The target is an ADP-ribose pyrophosphatase from Heyndrickxia, possibly a single domain of it. The site spans one face of a helix and the neighbouring strands, and the binder is a nanobody.

Target sequence: MLYHNLAVVVMVKNNDGKILLVDHPYRGWEFPGGYVNRGETIKEAAIREVEEETGIHIIISKFLGIEQDVEKMTCIIILEGATVSGELIHSDEHKGVEYFSVDEALNKMEIQKYKERLKHCVMEENIPFVL

Starting nanobody: QVQLQESGGGLVQPGGSLRLSCAASGFTNDVAVESWVRQAPGEGREWVSSIYSDVPRIYYADSVKGRFTIARDNVKNTLYLLMDSLKSDDTAVYYCARYQEDGGGRVHRYWGQGTQVTVSS

The predicted pose of the binder on its target:
């Protein structure tokens, strides 16, 4: 019997309303995130992945939605996080880490699915969404 | 009516130790993150350490790792910063900060009044 993996990604916002993206070598600019490990809650994984990839500490402020990637058998939880502390770091996994306005982020993201994710995340009438 | 009250600061020689406390009162929501932040004369605020209440995560600034320990007493609703091996560079006003979600998806930040730590020979 097969079942889906669980992943989390986070739209991290600072006090200026800019969002934090990480630059993946192959996928380009994306929300920080990753798989939820065995024994780890969704909230714990979100906080851990953002710290590991960006150096930033967050509070989870809102549930935004769910996406399903049936081909990869992955359920993706999408959360909003607010910055509280930490300093941006460069990780070995990513080429860059940077804050962008929403408009800048839409221009930087190369994958259409990630652009659509961001559009849903910033439109309050669409939250929460299931895609 | 919410209040954060720091205490435990003072004058100490290099190599000495202090324990700072931050008592919280009047808060009705669960705390999400508590932090220590310091400000040296003429400088901006510098994050020192954070402890999460709902996940097992504690973080320290590189400048204090191995010397400072953050801890929380849930019964007393009190945050601590145990400072060992103090250096002159640790001289600052130390503030506690508390971040919590308000049930509507917004995160609020609260500050204490600060306590002075002075490290000098």
């Amino acid at each position: 019997m097969l079942y889906h993996n669980l992943a989390v990604v986070v739209m991290v916002k600072n006090n200026d309303g800019k969002i934090l993206l990480v630059d993946h070598p192959y996928r380009g600019w994306e929300f920080p995130g990753g798989y939820v490990n065995r024994g780890e809650t969704i909230k714990e994984a979100a906080i851990r992945e953002v710290e590991e990839e960006t150096g930033i500490h967050i509070i989870i402020s809102k549930f935004l939605g769910i996406e399903q990637d049936v081909e990869k058998m992955t359920c993706i939880i999408i959360l909003e996080g607010a910055t509280v502390s930490g300093e941006l770091i460069h990780s070995d996994e990513h080429k860059g880490v940077e804050y962008f306005s929403v408009d800048e982020a839409l221009n930087k993201m190369e994958i259409q699915k990630y652009k659509e994710r961001l559009k849903h995340c910033v439109m309050e009438e669409n939250i929460p969404f299931v895609l | 009516q919410v209040q954060l009250q720091e205490s435990g600061g003072g004058l100490v020689q290099p190599g000495g130790s202090l324990r700072l406390s931050c008592a919280a009162s009047g808060f009705t929501n669960d705390v999400a993150v508590e932090s220590w932040v310091r400000q040296a004369p003429g400088e901006g605020r510098e994050w020192v350490s954070s402890i999460y209440s709902d996940v097992p995560r504690i973080y320290y600034a590189d400048s204090v790792k191995g010397r400072f320990t953050i801890a929380r007493d849930n019964v007393k609703n009190t945050l601590y910063l145990l400072m060992d091996s103090l250096k002159s560079d640790d001289t600052a006003v130390y503030y506690c900060a508390r971040y919590q979600e308000d049930g509507g998806g917004r995160v609020h930040r609260y500050w204490g009044q600060g306590t002075q730590v002075t490290v000098s020979s």

Numbering runs sequentially along each chain and follows no antibody scheme. The target's helix presents Lys43, Glu44, Ile47, Arg48 and Glu51, while its strands present His57 to Lys62 and Ala82 to Ser85. Every structure and binding verdict here comes from computation, not measurement. Each variant is compared with the current lead, which at first is the starting nanobody.

## Trial 1

Problem: What follows from histidine in place of Tyr52 and leucine in place of Tyr59, both in the binder's CDR2?

Solution: Predicted binding is greatly reduced. In the current lead, Tyr52 rests against target Ile47 and Ile58 and hydrogen-bonds to the latter's backbone, while Tyr59 covers target Glu51 and His57. The variant cannot be placed reliably, perhaps because smaller side chains leave this surface uncovered.

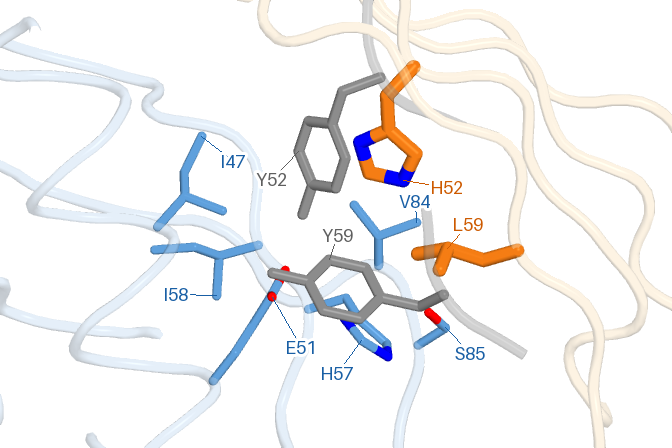
Histidine in place of Tyr52 and leucine in place of Tyr59, with old side chains gray, new ones orange, and target residues including Ile47, Glu51, His57 and Ile58 blue. In every panel, a dashed line is a polar contact in that particular model; only those that persist from model to model count as bonds in the text.

## Trial 2

Problem: How does CDR2 fare with arginine in place of Ser50 and tryptophan in place of Tyr59?

Solution: The pair is predicted to diminish binding sharply. Binder Ser50 normally hydrogen-bonds to target Ser85, and Tyr59 lies against target Glu51 and His57. Both replacements add bulk, so crowding is plausible, but there is no trustworthy model of the complex to confirm it.

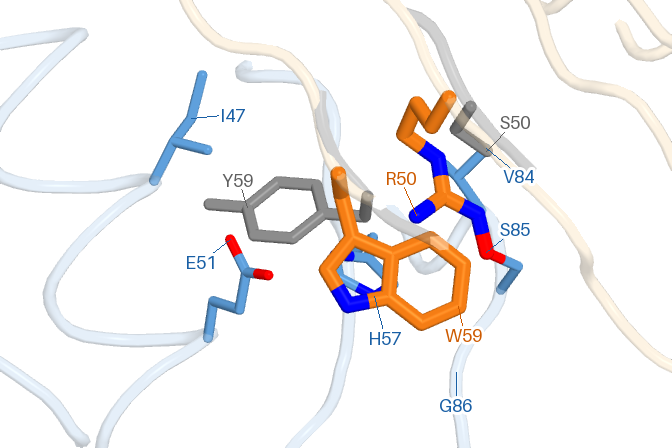
Arginine in place of Ser50 and tryptophan in place of Tyr59, near target Glu51, His57 and Ser85.

## Trial 3

Problem: What about aspartate in place of Val55 in CDR2, with isoleucine in place of Gln100 in CDR3?

Solution: Predicted binding is much reduced. Val55 sits against Lys43, Glu44 and Ile47 of the target helix, whereas Gln100 only grazes target Ile59. A carboxylate might be repelled by Glu44, though the variant's position is uncertain and neither replacement is tested alone.

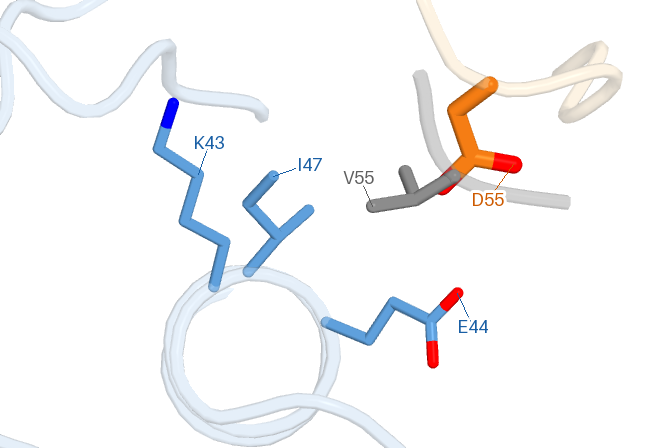
Aspartate in place of Val55, beside target Lys43, Glu44 and Ile47.

## Trial 4

Problem: What happens with aspartate in place of both Ser50 and Tyr52 in CDR2?

Solution: This is predicted to diminish binding severely. The binder gives up the hydroxyl that bonds to target Ser85 and the ring that covers target Ile47 and Ile58. No dependable arrangement emerges, and the cost of burying charge beside nonpolar residues is a possible reason.

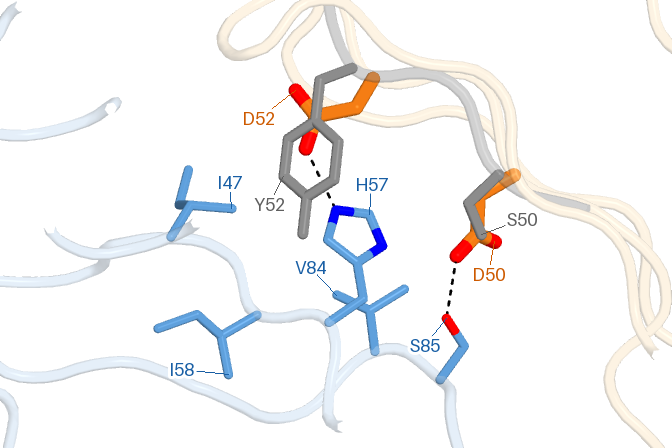
Aspartate in place of Ser50 and Tyr52, with target Ile47, Ile58 and Ser85.

## Trial 5

Problem: In CDR3, what is the effect of leucine in place of Glu101 and tyrosine in place of Val107?

Solution: Predicted binding is essentially unchanged, and the current lead stays. Glu101 brushes target Ile60 and Ser61, while Leu101 finds no lasting partner. Tyr107 keeps valine's contact with target Ile59 but loses Ala82, and binder Val33 gains target Val84. These small shifts may cancel.

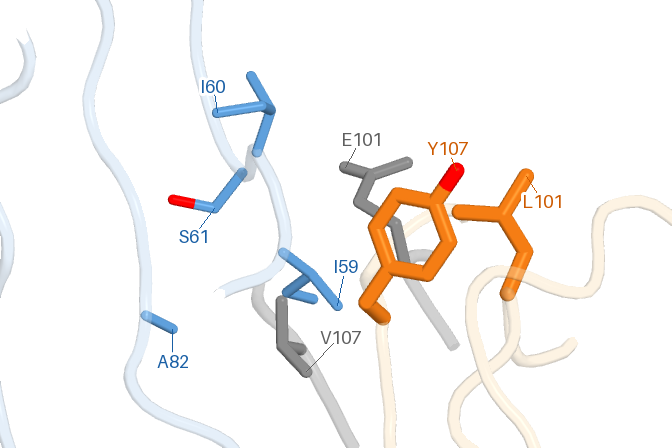
Leucine in place of Glu101 and tyrosine in place of Val107, near target Ile59, Ile60, Ser61 and Ala82.

## Trial 6

Problem: What does valine in place of Glu101 in CDR3 do on its own?

Solution: It is predicted to boost binding greatly, and this variant becomes the current lead. Where glutamate only skims the strand, Val101 settles against target Ile59 and Ser61. A compact, branched, nonpolar side chain seems to suit this spot. The gain comes even though binder Tyr99 loses its hydrogen bond to the target's Val84 backbone and binder Val107 leaves target Ala82.

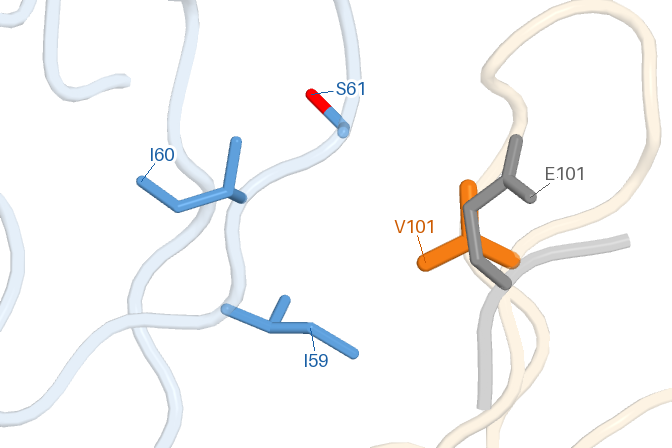
Valine in place of Glu101, beside target Ile59, Ile60 and Ser61.

## Trial 7

Problem: How does the current lead respond to tryptophan in place of Asp54 and lysine in place of Tyr59, both in CDR2?

Solution: Predicted binding is heavily reduced. The replacements remove the acid that forms a salt bridge with target Lys43 and the ring lying on target Glu51 and His57. Either loss could matter, and the variant has no reliable modelled position.

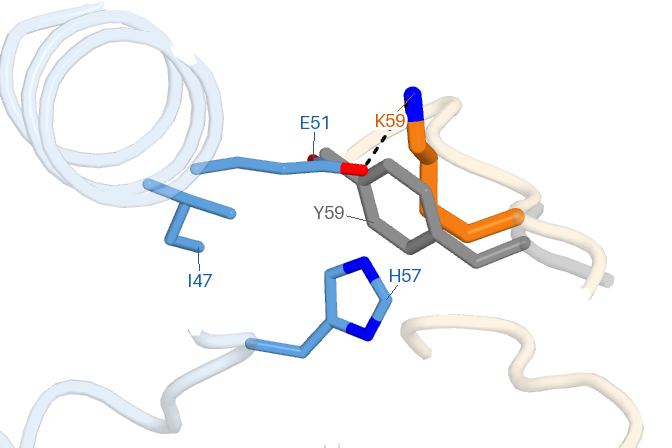
Lysine in place of Tyr59, with target Ile47, Glu51 and His57.

## Trial 8

Problem: What results from serine in place of Gln100 and phenylalanine in place of Arg109 in CDR3?

Solution: Predicted binding is reduced. Neither original residue holds the target steadily, nor does Phe109, and Ser100 merely grazes target Ile59. Binder Val33 loses its contact with that isoleucine, hinting at an indirect effect, but the replaced residues' own contacts explain little.

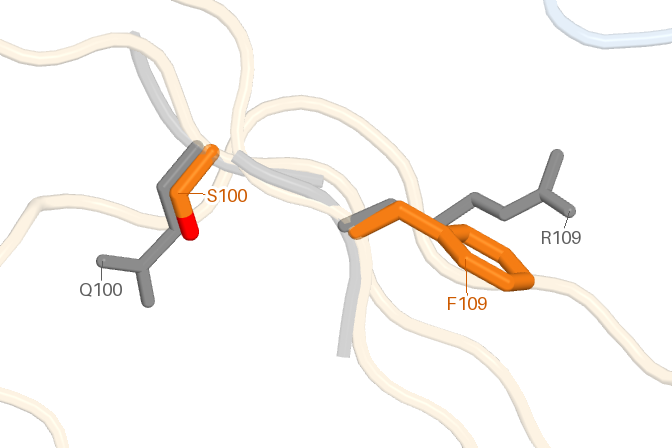
Serine in place of Gln100 and phenylalanine in place of Arg109, with no target residue near enough to draw.

## Trial 9

Problem: What does aspartate in place of Gln100 in CDR3 do alone?

Solution: Predicted binding stays about level, so the replacement is not kept. Asp100 makes only glancing contact with target Ile59, where glutamine has no steady partner. Binder Val31 takes over from Ala32 against that isoleucine, and binder Tyr99 and Val107 recover the contacts lost in trial 6. Extra contacts evidently need not improve a prediction.

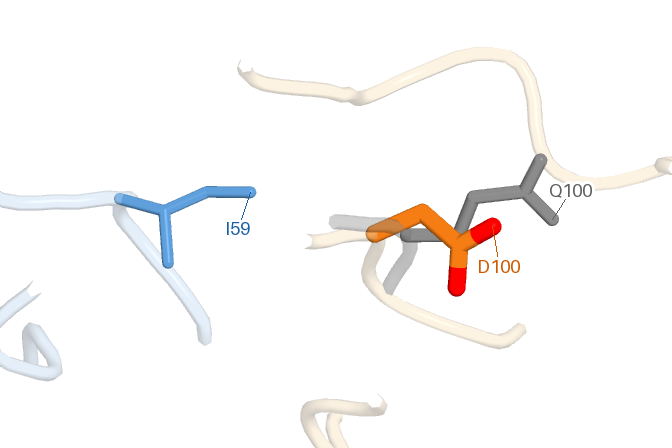
Aspartate in place of Gln100, near target Ile59.

## Trial 10

Problem: What comes of glycine in place of Asp54 in CDR2 and alanine in place of Val107 in CDR3?

Solution: Together they are predicted to diminish binding markedly. Gly54 cannot form the salt bridge to target Lys43, and binder Val55 loses that lysine too. Ala107 still touches target Ile59, as valine does. The missing charge pair is the likelier cause, although this trial does not isolate it.

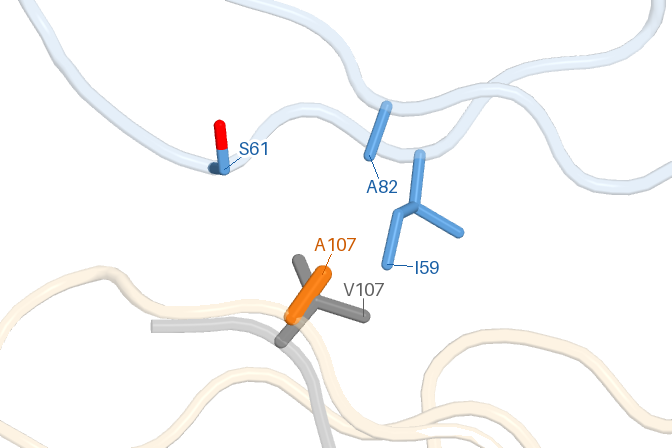
Alanine in place of Val107, with target Ile59, Ser61 and Ala82.

## Trial 11

Problem: How does CDR2 fare with leucine in place of Tyr52 and arginine in place of Tyr59?

Solution: Predicted binding is far weaker, and no convincing complex is modelled. Leucine cannot supply the side-chain hydrogen bond to the target's Ile58 backbone. Arginine could in principle pair with target Glu51, but any such benefit apparently fails to offset removing both rings.

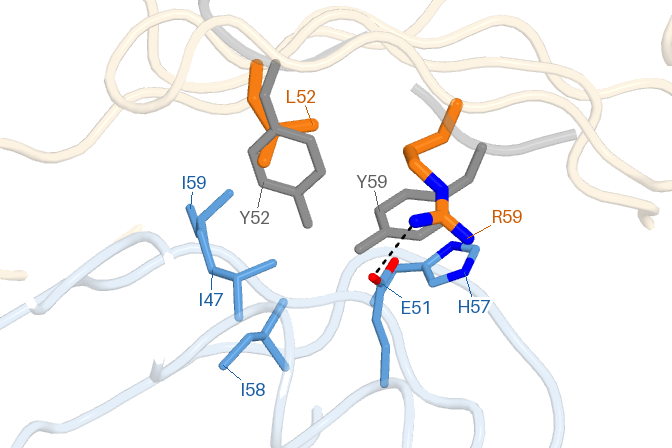
Leucine in place of Tyr52 and arginine in place of Tyr59, near target Ile47, Glu51, His57 and Ile58.

## Trial 12

Problem: What follows from asparagine in place of Val31 in CDR1 and isoleucine in place of Arg57 in CDR2?

Solution: Predicted binding is improved, and both replacements join the current lead. Val31 has no stable partner, whereas Asn31 hydrogen-bonds to the backbone of target Ile60. Arg57 lies against target Arg48, bringing positive charges together, while Ile57 rests on target Ile47. The new bond, the relief of repulsion and the nonpolar contact may all contribute. Meanwhile binder Ala32 leaves target Ile59, and binder Val55 leaves target Ile47.

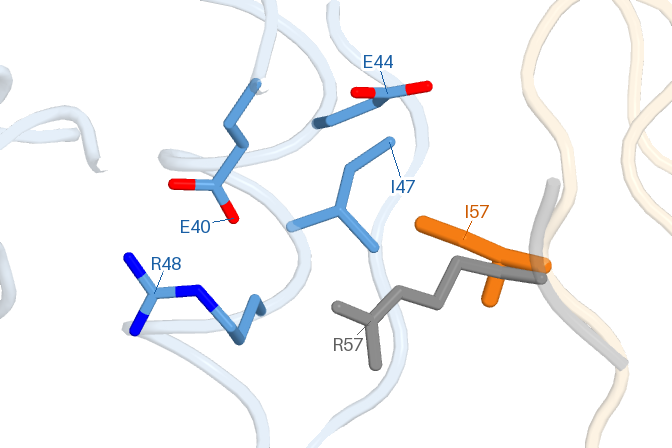
Isoleucine in place of Arg57, with target Glu40, Glu44, Ile47 and Arg48.

## Trial 13

Problem: What about lysine in place of Val55 in CDR2 and tryptophan in place of Val101 in CDR3?

Solution: Predicted binding is steeply reduced. Val55 adjoins target Lys43 and Glu44, and Val101 fits against target Ile59 and Ser61. Both spots may lack room for large side chains, but the variant's placement is too uncertain to tell.

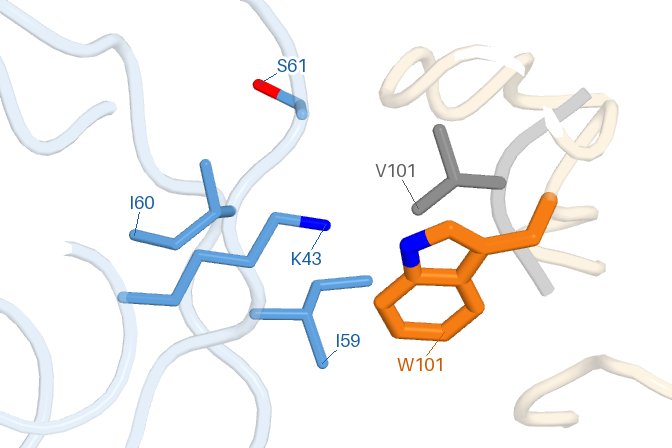
Tryptophan in place of Val101, near target Lys43, Ile59, Ile60 and Ser61.

## Trial 14

Problem: What happens with valine in place of Tyr99 and aspartate in place of Gln100 in CDR3?

Solution: The pair is predicted to boost binding, and both are carried forward. Val99 keeps tyrosine's contact with target Val84 without the backbone hydrogen bond, and Asp100 just brushes target Ile59. Elsewhere, binder Asn31 gains target Ile59 as binder Val107 loses it, binder Val33 meets target Val84, and binder Arg109 hydrogen-bonds to target Asn15. A smaller residue at 99 may let the loops resettle. Asp100 alone is neutral in trial 9, but on an earlier lead, so the credit remains uncertain.

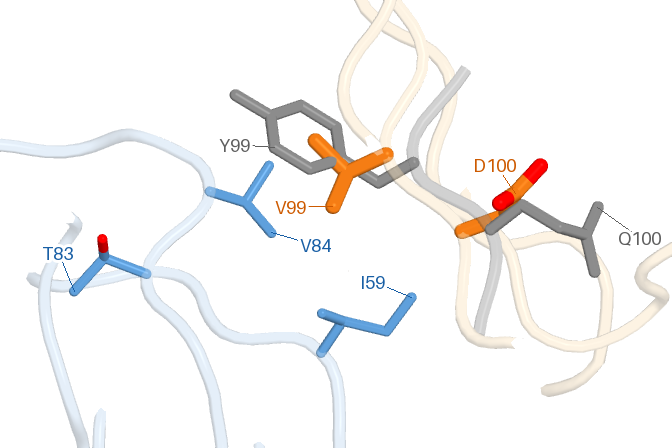
Valine in place of Tyr99 and aspartate in place of Gln100, with target Ile59, Thr83 and Val84.

## Trial 15

Problem: What is the effect of methionine in place of Val101 in CDR3?

Solution: Predicted binding is greatly reduced, so valine stays. Methionine touches the same target residues, Ile59 and Ser61, so the contacts alone do not explain the drop. Its longer, more flexible chain may fit less snugly, consistent with leucine and tryptophan bringing no gain in their paired trials.

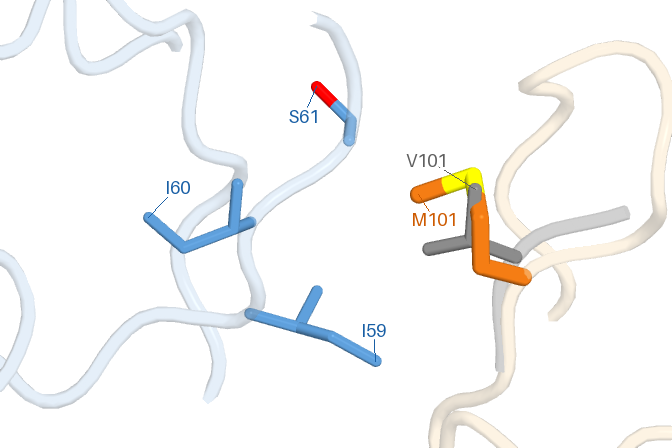
Methionine in place of Val101, beside target Ile59, Ile60 and Ser61.

## The resulting design

The best variant is that of trial 14, with predicted binding far above the start and a confidently modelled interface. It differs from the start by carrying Asn31, Ile57, Val99, Asp100 and Val101.

Final nanobody: QVQLQESGGGLVQPGGSLRLSCAASGFTNDNAVESWVRQAPGEGREWVSSIYSDVPIIYYADSVKGRFTIARDNVKNTLYLLMDSLKSDDTAVYYCARVDVDGGGRVHRYWGQGTQVTVSS

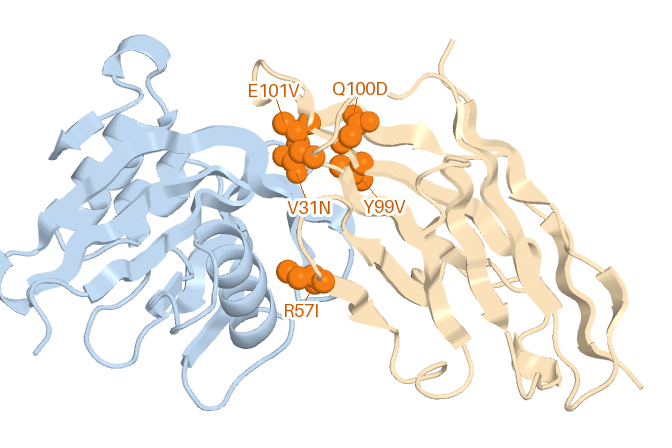
The final complex, with the target pale blue, the binder pale orange and side chains that differ from the start as orange spheres.

## What the target wants

Along the target helix and the adjoining strand, the predictions favor a CDR2 with tyrosines at 52 and 59, an acid at 54 facing target Lys43, a compact valine at 55 and a nonpolar residue at 57 against target Ile47. These preferences come from paired replacements, so each is an inference. The binder's framework Trp47, never varied, adds contact with target His57 and Ser85.

Over the strands, the clearest preference is for valine at binder position 101, against target Ile59 and Ser61. The favored design also has a hydrogen-bonding side chain at 31, valines at 33 and 99 against target Val84, and Arg109 reaching target Asn15.

The predictions disfavor variants that remove the CDR2 tyrosines or the Asp54 salt bridge, put a charge at binder position 55, or place a long or charged side chain at 101. They also lean against a positive residue next to target Arg48.